Side-chain replacements in a minibinder for a pigeon pea protein

The binder covers a surface of strands and loops, rich in aromatic and aliphatic side chains, on an endonuclease/exonuclease/phosphatase domain-containing protein from Cajanus cajan. All structures and effects here come from a prediction model, not from measurement, and real binding may differ.

Target: MTESFSLWRKDKFIMTESFSGDHFIGVKALWGENNLECSFVNIYAPCDLQRKKELWRCLVEVMRSRGGDLWCVGGDFNAVRVEGERRGVSSYWREDDMKCFDEFITEAELVDLPLVGRKYTWYKTDGKCMSRLDRFLVSNAWLSHWPHTTQWGLSRGVSDHCAILLKNEDINWGPKPFRVKCGGEGCICTKGETQALKM

Starting binder, 88 residues: MEEDEEEELDKEEEEKVKKIIEETKKILEEINKEEDDPEEKIAKSLLYLKTEKNKIYNLFPLITKEGILIGFFDDDDTLYIISVYYVS

Predicted complex (target, then binder):
Amino acid sequence: MTESFSLWRKDKFIMTESFSGDHFIGVKALWGENNLECSFVNIYAPCDLQRKKELWRCLVEVMRSRGGDLWCVGGDFNAVRVEGERRGVSSYWREDDMKCFDEFITEAELVDLPLVGRKYTWYKTDGKCMSRLDRFLVSNAWLSHWPHTTQWGLSRGVSDHCAILLKNEDINWGPKPFRVKCGGEGCICTKGETQALKM
Amino acid sequence: MEEDEEEELDKEEEEKVKKIIEETKKILEEINKEEDDPEEKIAKSLLYLKTEKNKIYNLFPLITKEGILIGFFDDDDTLYIISVYYVS
Repeated sequence: MTESFSLWRKDKFIMTESFSGDHFIGVKALWGENNLECSFVNIYAPCDLQRKKELWRCLVEVMRSRGGDLWCVGGDFNAVRVEGERRGVSSYWREDDMKCFDEFITEAELVDLPLVGRKYTWYKTDGKCMSRLDRFLVSNAWLSHWPHTTQWGLSRGVSDHCAILLKNEDINWGPKPFRVKCGGEGCICTKGETQALKM
Repeated sequence: MEEDEEEELDKEEEEKVKKIIEETKKILEEINKEEDDPEEKIAKSLLYLKTEKNKIYNLFPLITKEGILIGFFDDDDTLYIISVYYVS
């Protein structure tokens, strides 16, 4: 059936609203096979703590006023949540920064997913400093709909930042293949775990 | 039973994602030659991608001065959302 390309142009993504503010741009859209209403935000946070606090407050207010349950907020937050997300010179002066960022995530009711593949998303050119500044945060409803959501750090190109990837799987997806060790390579079995597995 | 967790994305999957990023950047470079407000850039990006090459990718490139957010579906309806820092 040739309608697969029609789905790209008609049924996969329909922007219904756009919005922006200082340091972010977002859209509300219907997308996916079920025409789910989702909100997506690209953020580029400032360095100054006071301006970050204003941004965090603004984002919470926007999320409340625009409504909807499915949110994905991603980009450069220019902040880390805990000391383990940075390495290098002088971490002491950022304790208030980390606390404010953590409080924002909690107040916005967003979930922070682990970064797989890389620990950090930003690397100073001299190699002495690195931080996890880029991430995706998703709402609880997002994870209820796509419980297998994962987040990955990609290999760094020419930028001092790594690209990050959020990967969702449809919850209507059929049985998941599972991996077993049989001769050194994982065997993928849909349903039933015993054909390639031996006790 | 030994098990280990993959620490890197599958090579084939990472190449697909990198190709999408590269194609999106080319399109955005054409759009960015004109000074436009962010909402107009989004609209131009969506229209351009819907008609070019009939590919299933890049549903909403949200563009800021520092980076882009790209979403697409693959052949299995898996959603990918990519955040790329746009170095000036």

Each mutant is made from the best design so far and compared with it. Replacements are always in the binder.

What happens when Lys50, in the second helix, goes to Leu? Prediction: a large loss. The model cannot place this mutant reliably. Lys50 has no stable contact with the target here, so contacts do not explain the result.

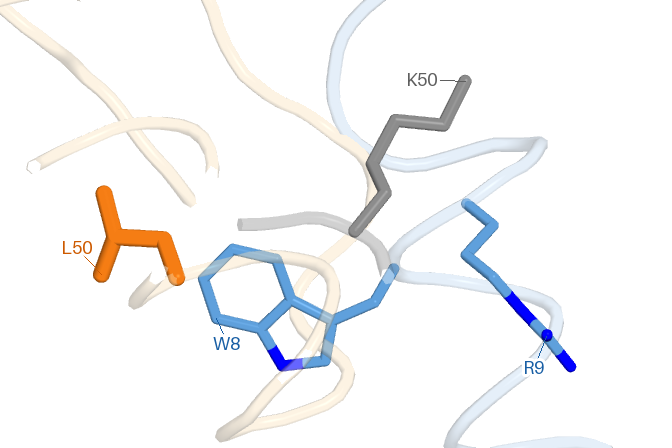
Lys50 to Leu, overlaid on the earlier pose near target Trp8 and Arg9, with the old side chain gray, the new one orange and target residues blue. Dashes in these pictures mark polar contacts in a single prediction; the description keeps to bonds found in a majority of the models.

What about Lys65 to Leu, in a loop, with Leu79 to Met, in the third strand? Prediction: the modelled interaction gets stronger, and both replacements are carried forward. Leu65 meets target Tyr44, where Lys made no lasting contact. Met79 keeps its backbone hydrogen bond to target Asn168 and its packing against Trp31 and Trp142, and also reaches Trp146. Flexible Met may suit these aromatic rings, but the binder shifts, and neither replacement is tested alone.

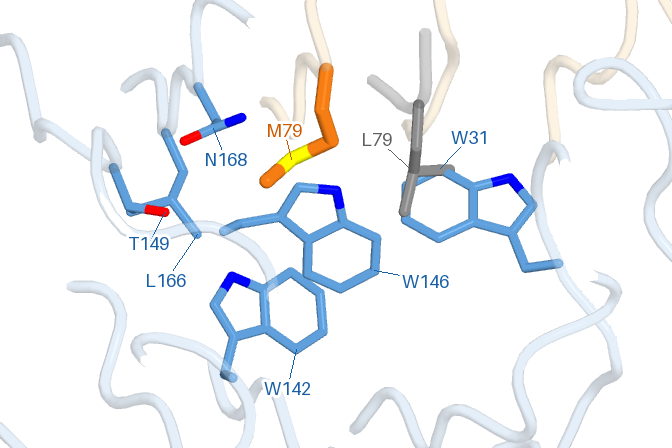
Leu79 to Met among target Trp31, Trp142, Trp146 and Asn168.

How does Glu13 to Lys, in the first helix, fare with Tyr48 to Asp, in the second? Prediction: the pair is expected to diminish binding. Position 13 trades a salt bridge with target Lys167 for one with Glu169, while position 48 loses a faint contact with target Lys12. The binder moves, and its Leu9 leaves target Trp152 and Leu165, which may outweigh the relieved repulsion from Glu169.

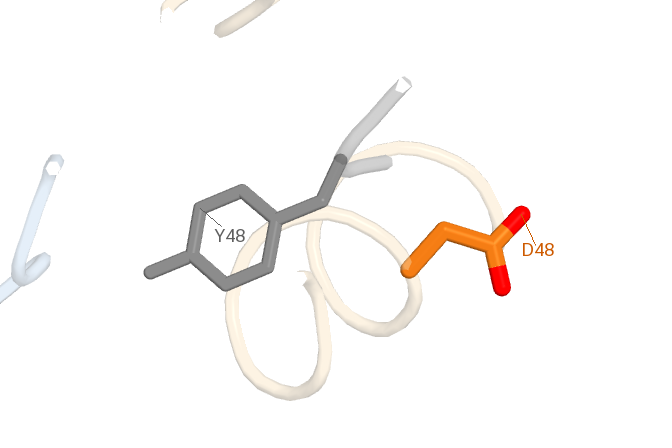
Tyr48 to Asp, with the old binder overlaid on the new pose and no target residue close enough to draw.

What does Ile81 to Asp do in the third strand? Prediction: it greatly destabilizes the modelled complex, leaving no dependable arrangement. Ile81 sits among target Trp31, Phe40, Cys72, Phe136, Trp142 and Leu166. Burying a carboxylate in this oily pocket is probably very costly.

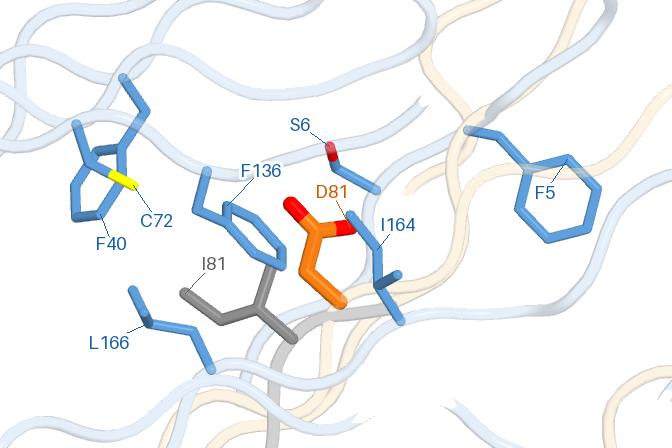
Ile81 to Asp near target Phe40, Cys72, Phe136 and Leu166.

What follows from Leu9 to Trp, in a loop, with Phe60 to Leu, in the first strand? Prediction: the modelled interaction gets weaker. Trp9 adds target Leu154 to its neighbours Trp152 and Leu165, but Leu60 keeps only target Phe13 and Phe40, losing Trp31. The missing ring could matter, though the extra bulk at position 9 could also be responsible.

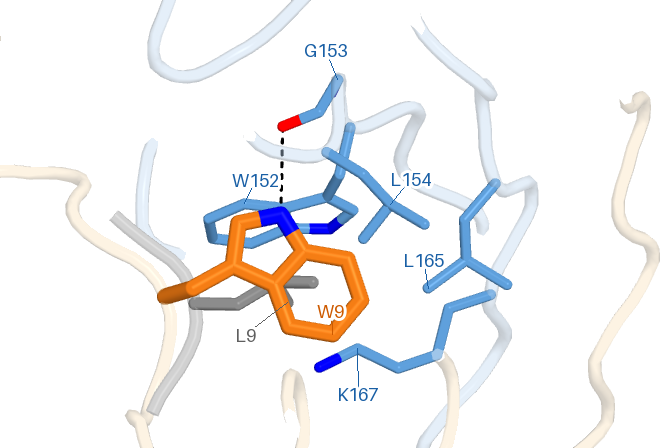
Leu9 to Trp beside target Trp152, Leu154 and Leu165.

What is the effect of Ser83 to Asn, in the third strand? Prediction: essentially no change, so Ser stays. Asn keeps the contacts with target Phe136 and Ile164 and adds a hydrogen bond to target Asn42. That bond may only repay the cost of taking an amide out of water.

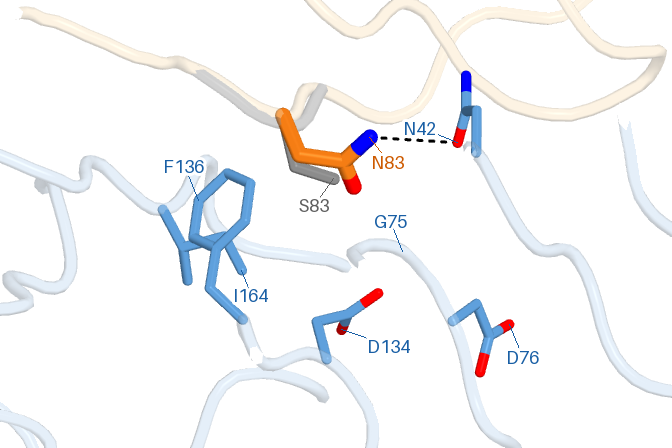
Ser83 to Asn near target Asn42, Phe136 and Ile164.

And Ser83 to Met, together with Lys55 to Tyr in a loop? Prediction: a steep loss. Position 55 makes no sustained contact either way. Met83 extends to target Gly75 and Asp134, the binder shifts, and its Phe60 loses target Trp31 and Phe40. Met may be too long here, but Tyr55 cannot be cleared.

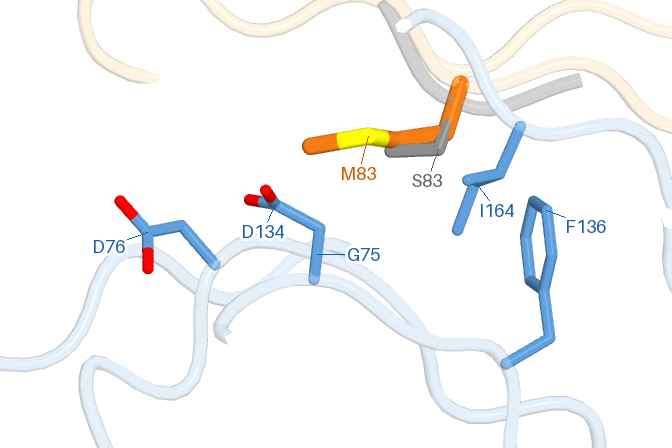
Ser83 to Met near target Gly75, Asp134, Phe136 and Ile164.

What if Tyr80, in the third strand, goes to Glu? Prediction: binding is expected to diminish sharply, and the model finds no convincing placement. Tyr80 lies against target Leu165 and Lys167. Glu could in principle pair with the lysine, but probably cannot replace the ring's broad nonpolar surface.

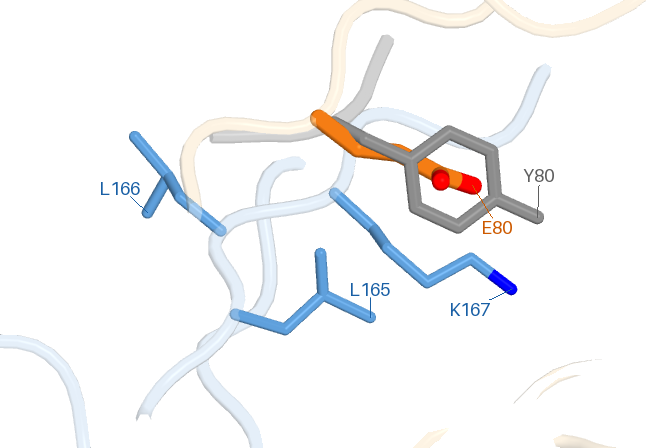
Tyr80 to Glu beside target Leu165, Leu166 and Lys167.

How does Ser83 to Ile compare? Prediction: it is expected to boost binding, and this mutant becomes the best design so far. Ile keeps the backbone hydrogen bond to target Ile164 and the packing against Phe136, and adds Gly74 and Gly75. A compact, branched, strand-favoring side chain plausibly fits better than Ser, Asn or Met. The binder also resettles, bringing its Leu49 and Lys50 against target Met15, and its Asn58 against target Trp8.

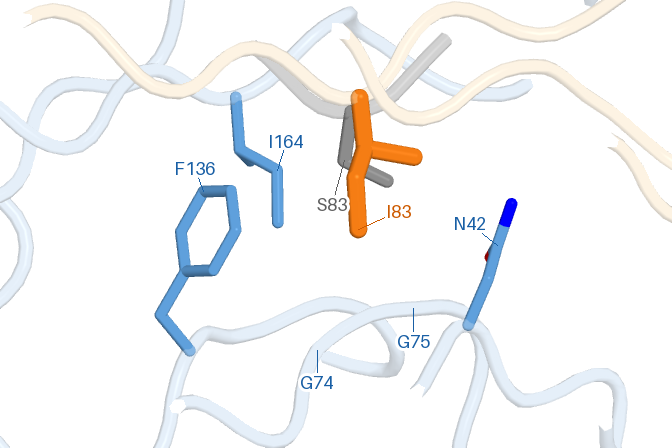
Ser83 to Ile near target Gly74, Gly75, Phe136 and Ile164.

What comes of two loop replacements, Tyr57 to Asp and Thr64 to Tyr? Prediction: the modelled interaction gets much weaker. Position 57 only grazes the target before and after. Thr64 rests on target Asn42, whereas Tyr64 also spreads over His23, Phe24, Ile25 and Tyr44. Yet the binder shifts, and its Asn58 and Glu66 lose target Trp8 and Tyr44, respectively. Added contact need not mean a better fit.

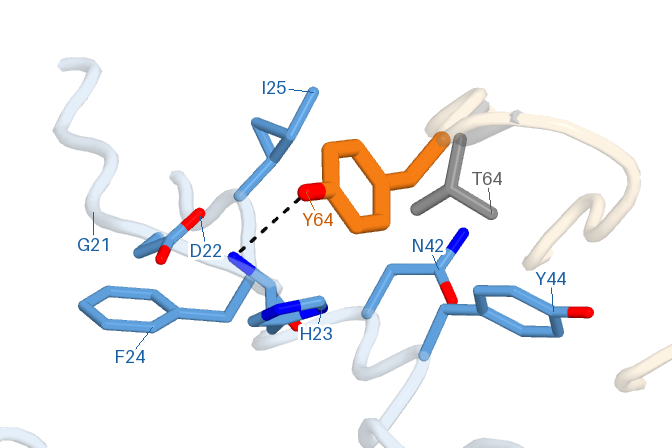
Thr64 to Tyr near target His23, Phe24, Ile25, Asn42 and Tyr44.

What about Glu6 to Leu, in a loop, with Ile70 to Met, in the second strand? Prediction: a large loss. Neither original residue holds the target. Leu6 now meets target Arg118, and Met70 meets target Val41, Asn42 and Gly74. As the binder moves, its Leu9 loses target Leu165 and its Phe60 loses target Trp31, so the new contacts may displace more useful ones.

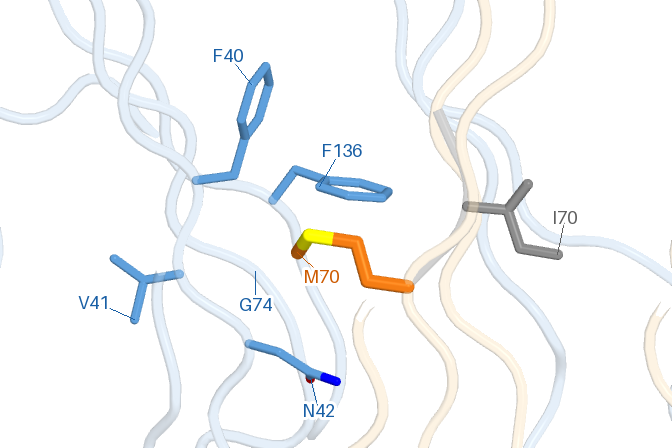
Ile70 to Met near target Val41, Asn42 and Gly74.

How does Ile68 to Gln, in the second strand, combine with Asp77 to Gly, in the third? Prediction: the pair destabilizes the modelled complex. Position 68 still just brushes target Asn42. Gly77 removes a negative charge near target Glu33, but the shifted binder loses packing against target Met15 and Trp8. Either replacement might loosen its strand.

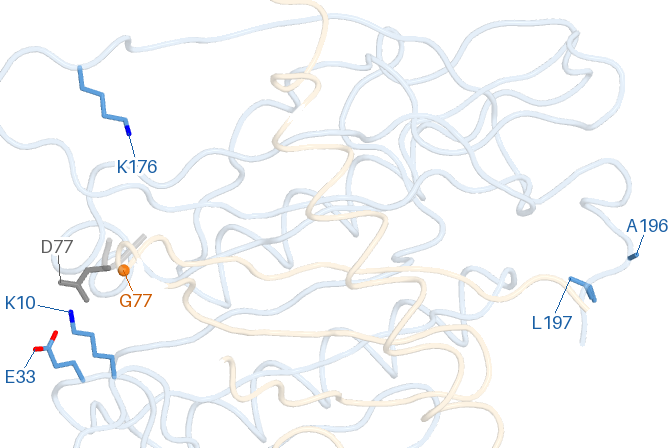
Asp77 to Gly near target Lys10, Glu33 and Lys176.

What does Glu6 to Leu do alone? Prediction: binding is expected to stay about level, and Glu is kept. Leu6 gains contact with target Gly117, while binder Asn58 loses target Trp8. This points to Met70, alone or in combination, as the cause of the earlier loss.

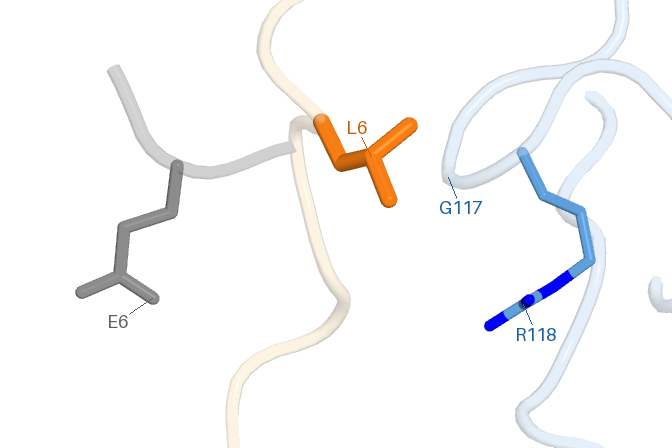
Glu6 to Leu near target Gly117 and Arg118, with the old binder overlaid on the new pose.

What happens with Asp75 to Pro, in the loop between the second and third strands? Prediction: binding is expected to fall steeply. Asp skims target Ser6 and Arg9, and Pro skims target Leu7, which explains little. Proline's restricted backbone may distort the turn.

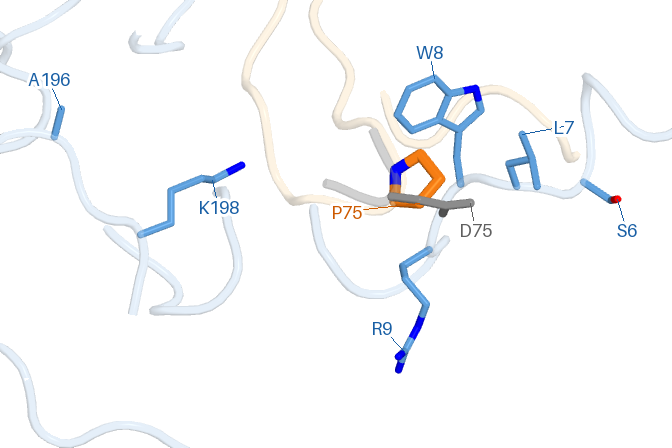
Asp75 to Pro near target Ser6, Leu7, Trp8 and Arg9.

What if Glu6 to Leu accompanies Asp74 to Gly, at the end of the second strand? Prediction: the modelled complex is strongly destabilized. Leu6 makes no lasting contact, and position 74 stays in light contact with target Leu7 and Trp8. Since Leu6 alone is neutral, Gly74 is the likelier cause, perhaps by making the turn too flexible.

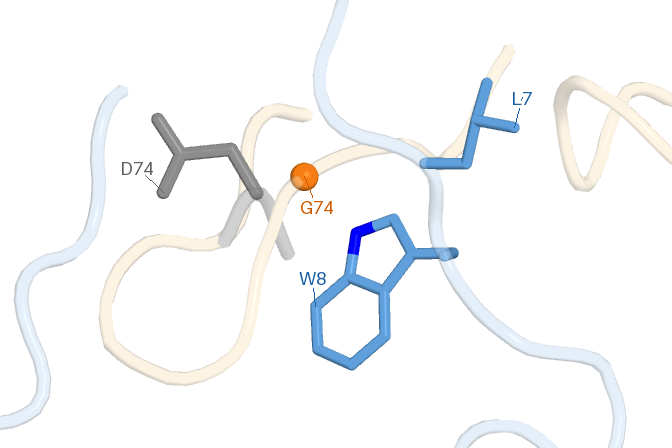
Asp74 to Gly beside target Leu7 and Trp8.

How do Ile68 to Gln and Ile70 to Met behave together? Prediction: the modelled interaction weakens. Gln68 now hydrogen-bonds to target Asn42 and the backbone of Ile43, and Met70 again reaches target Val41, Asn42 and Gly74. The binder shifts, losing Glu13's packing against target Lys167 and Asn58's against target Trp8. Both isoleucines may support the binder's own strand, though neither is replaced alone.

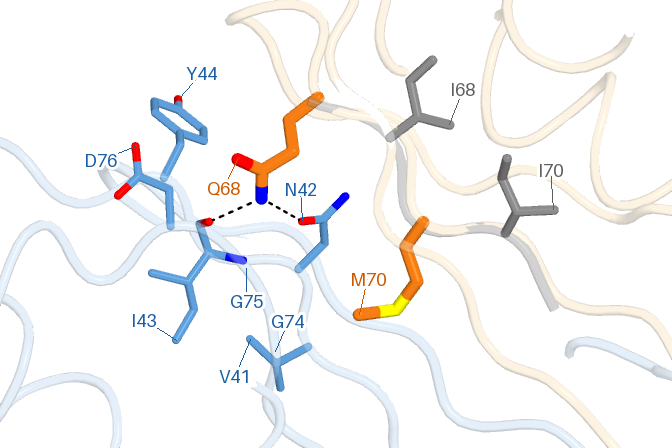
Ile68 to Gln and Ile70 to Met near target Val41, Asn42, Ile43 and Gly74, with the old binder overlaid on the new pose.

What does Phe72 to Ile do in the second strand? Prediction: a large loss. Both side chains lie against target Trp8, so the contacts leave the size of the effect unexplained. A flat ring may fit that tryptophan, or the binder's own fold, better.

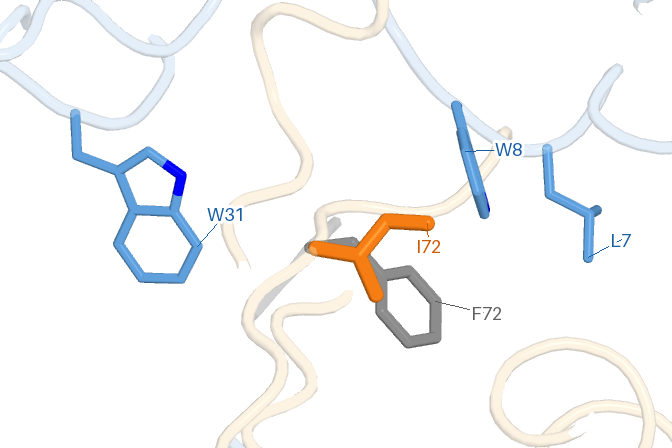
Phe72 to Ile near target Leu7, Trp8 and Trp31.

The best design overall carries Lys65 to Leu, Leu79 to Met and Ser83 to Ile. It is predicted to bind far more strongly than the starting binder, with a confidently modelled interface.

Final binder: MEEDEEEELDKEEEEKVKKIIEETKKILEEINKEEDDPEEKIAKSLLYLKTEKNKIYNLFPLITLEGILIGFFDDDDTMYIIIVYYVS

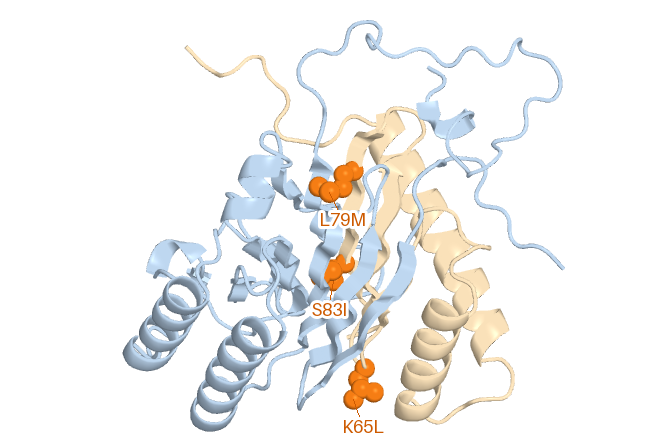
The final complex, with the target pale blue, the binder pale orange and the replaced side chains as orange spheres.

The predictions favor a binder whose third strand pairs with the target's backbone at Ile164, Leu166 and Asn168. Along that strand they favor Tyr80 over target Leu165 and Lys167, hydrophobic Ile81 in the aromatic pocket, and compact, branched Ile83 beside target Phe136. Met79 suits the target's tryptophans, although its predicted gain is shared with Leu65. Elsewhere, they favor an aromatic ring at binder position 72 against target Trp8 and, less certainly, at position 60 against target Phe13, Trp31 and Phe40.

They disfavor acidic residues at binder positions 80 and 81, Leu at 50, Pro at 75, and probably Gly at 74 and Met at 70. Extra contacts or hydrogen bonds alone bring no reliable predicted gain, especially when existing packing is lost.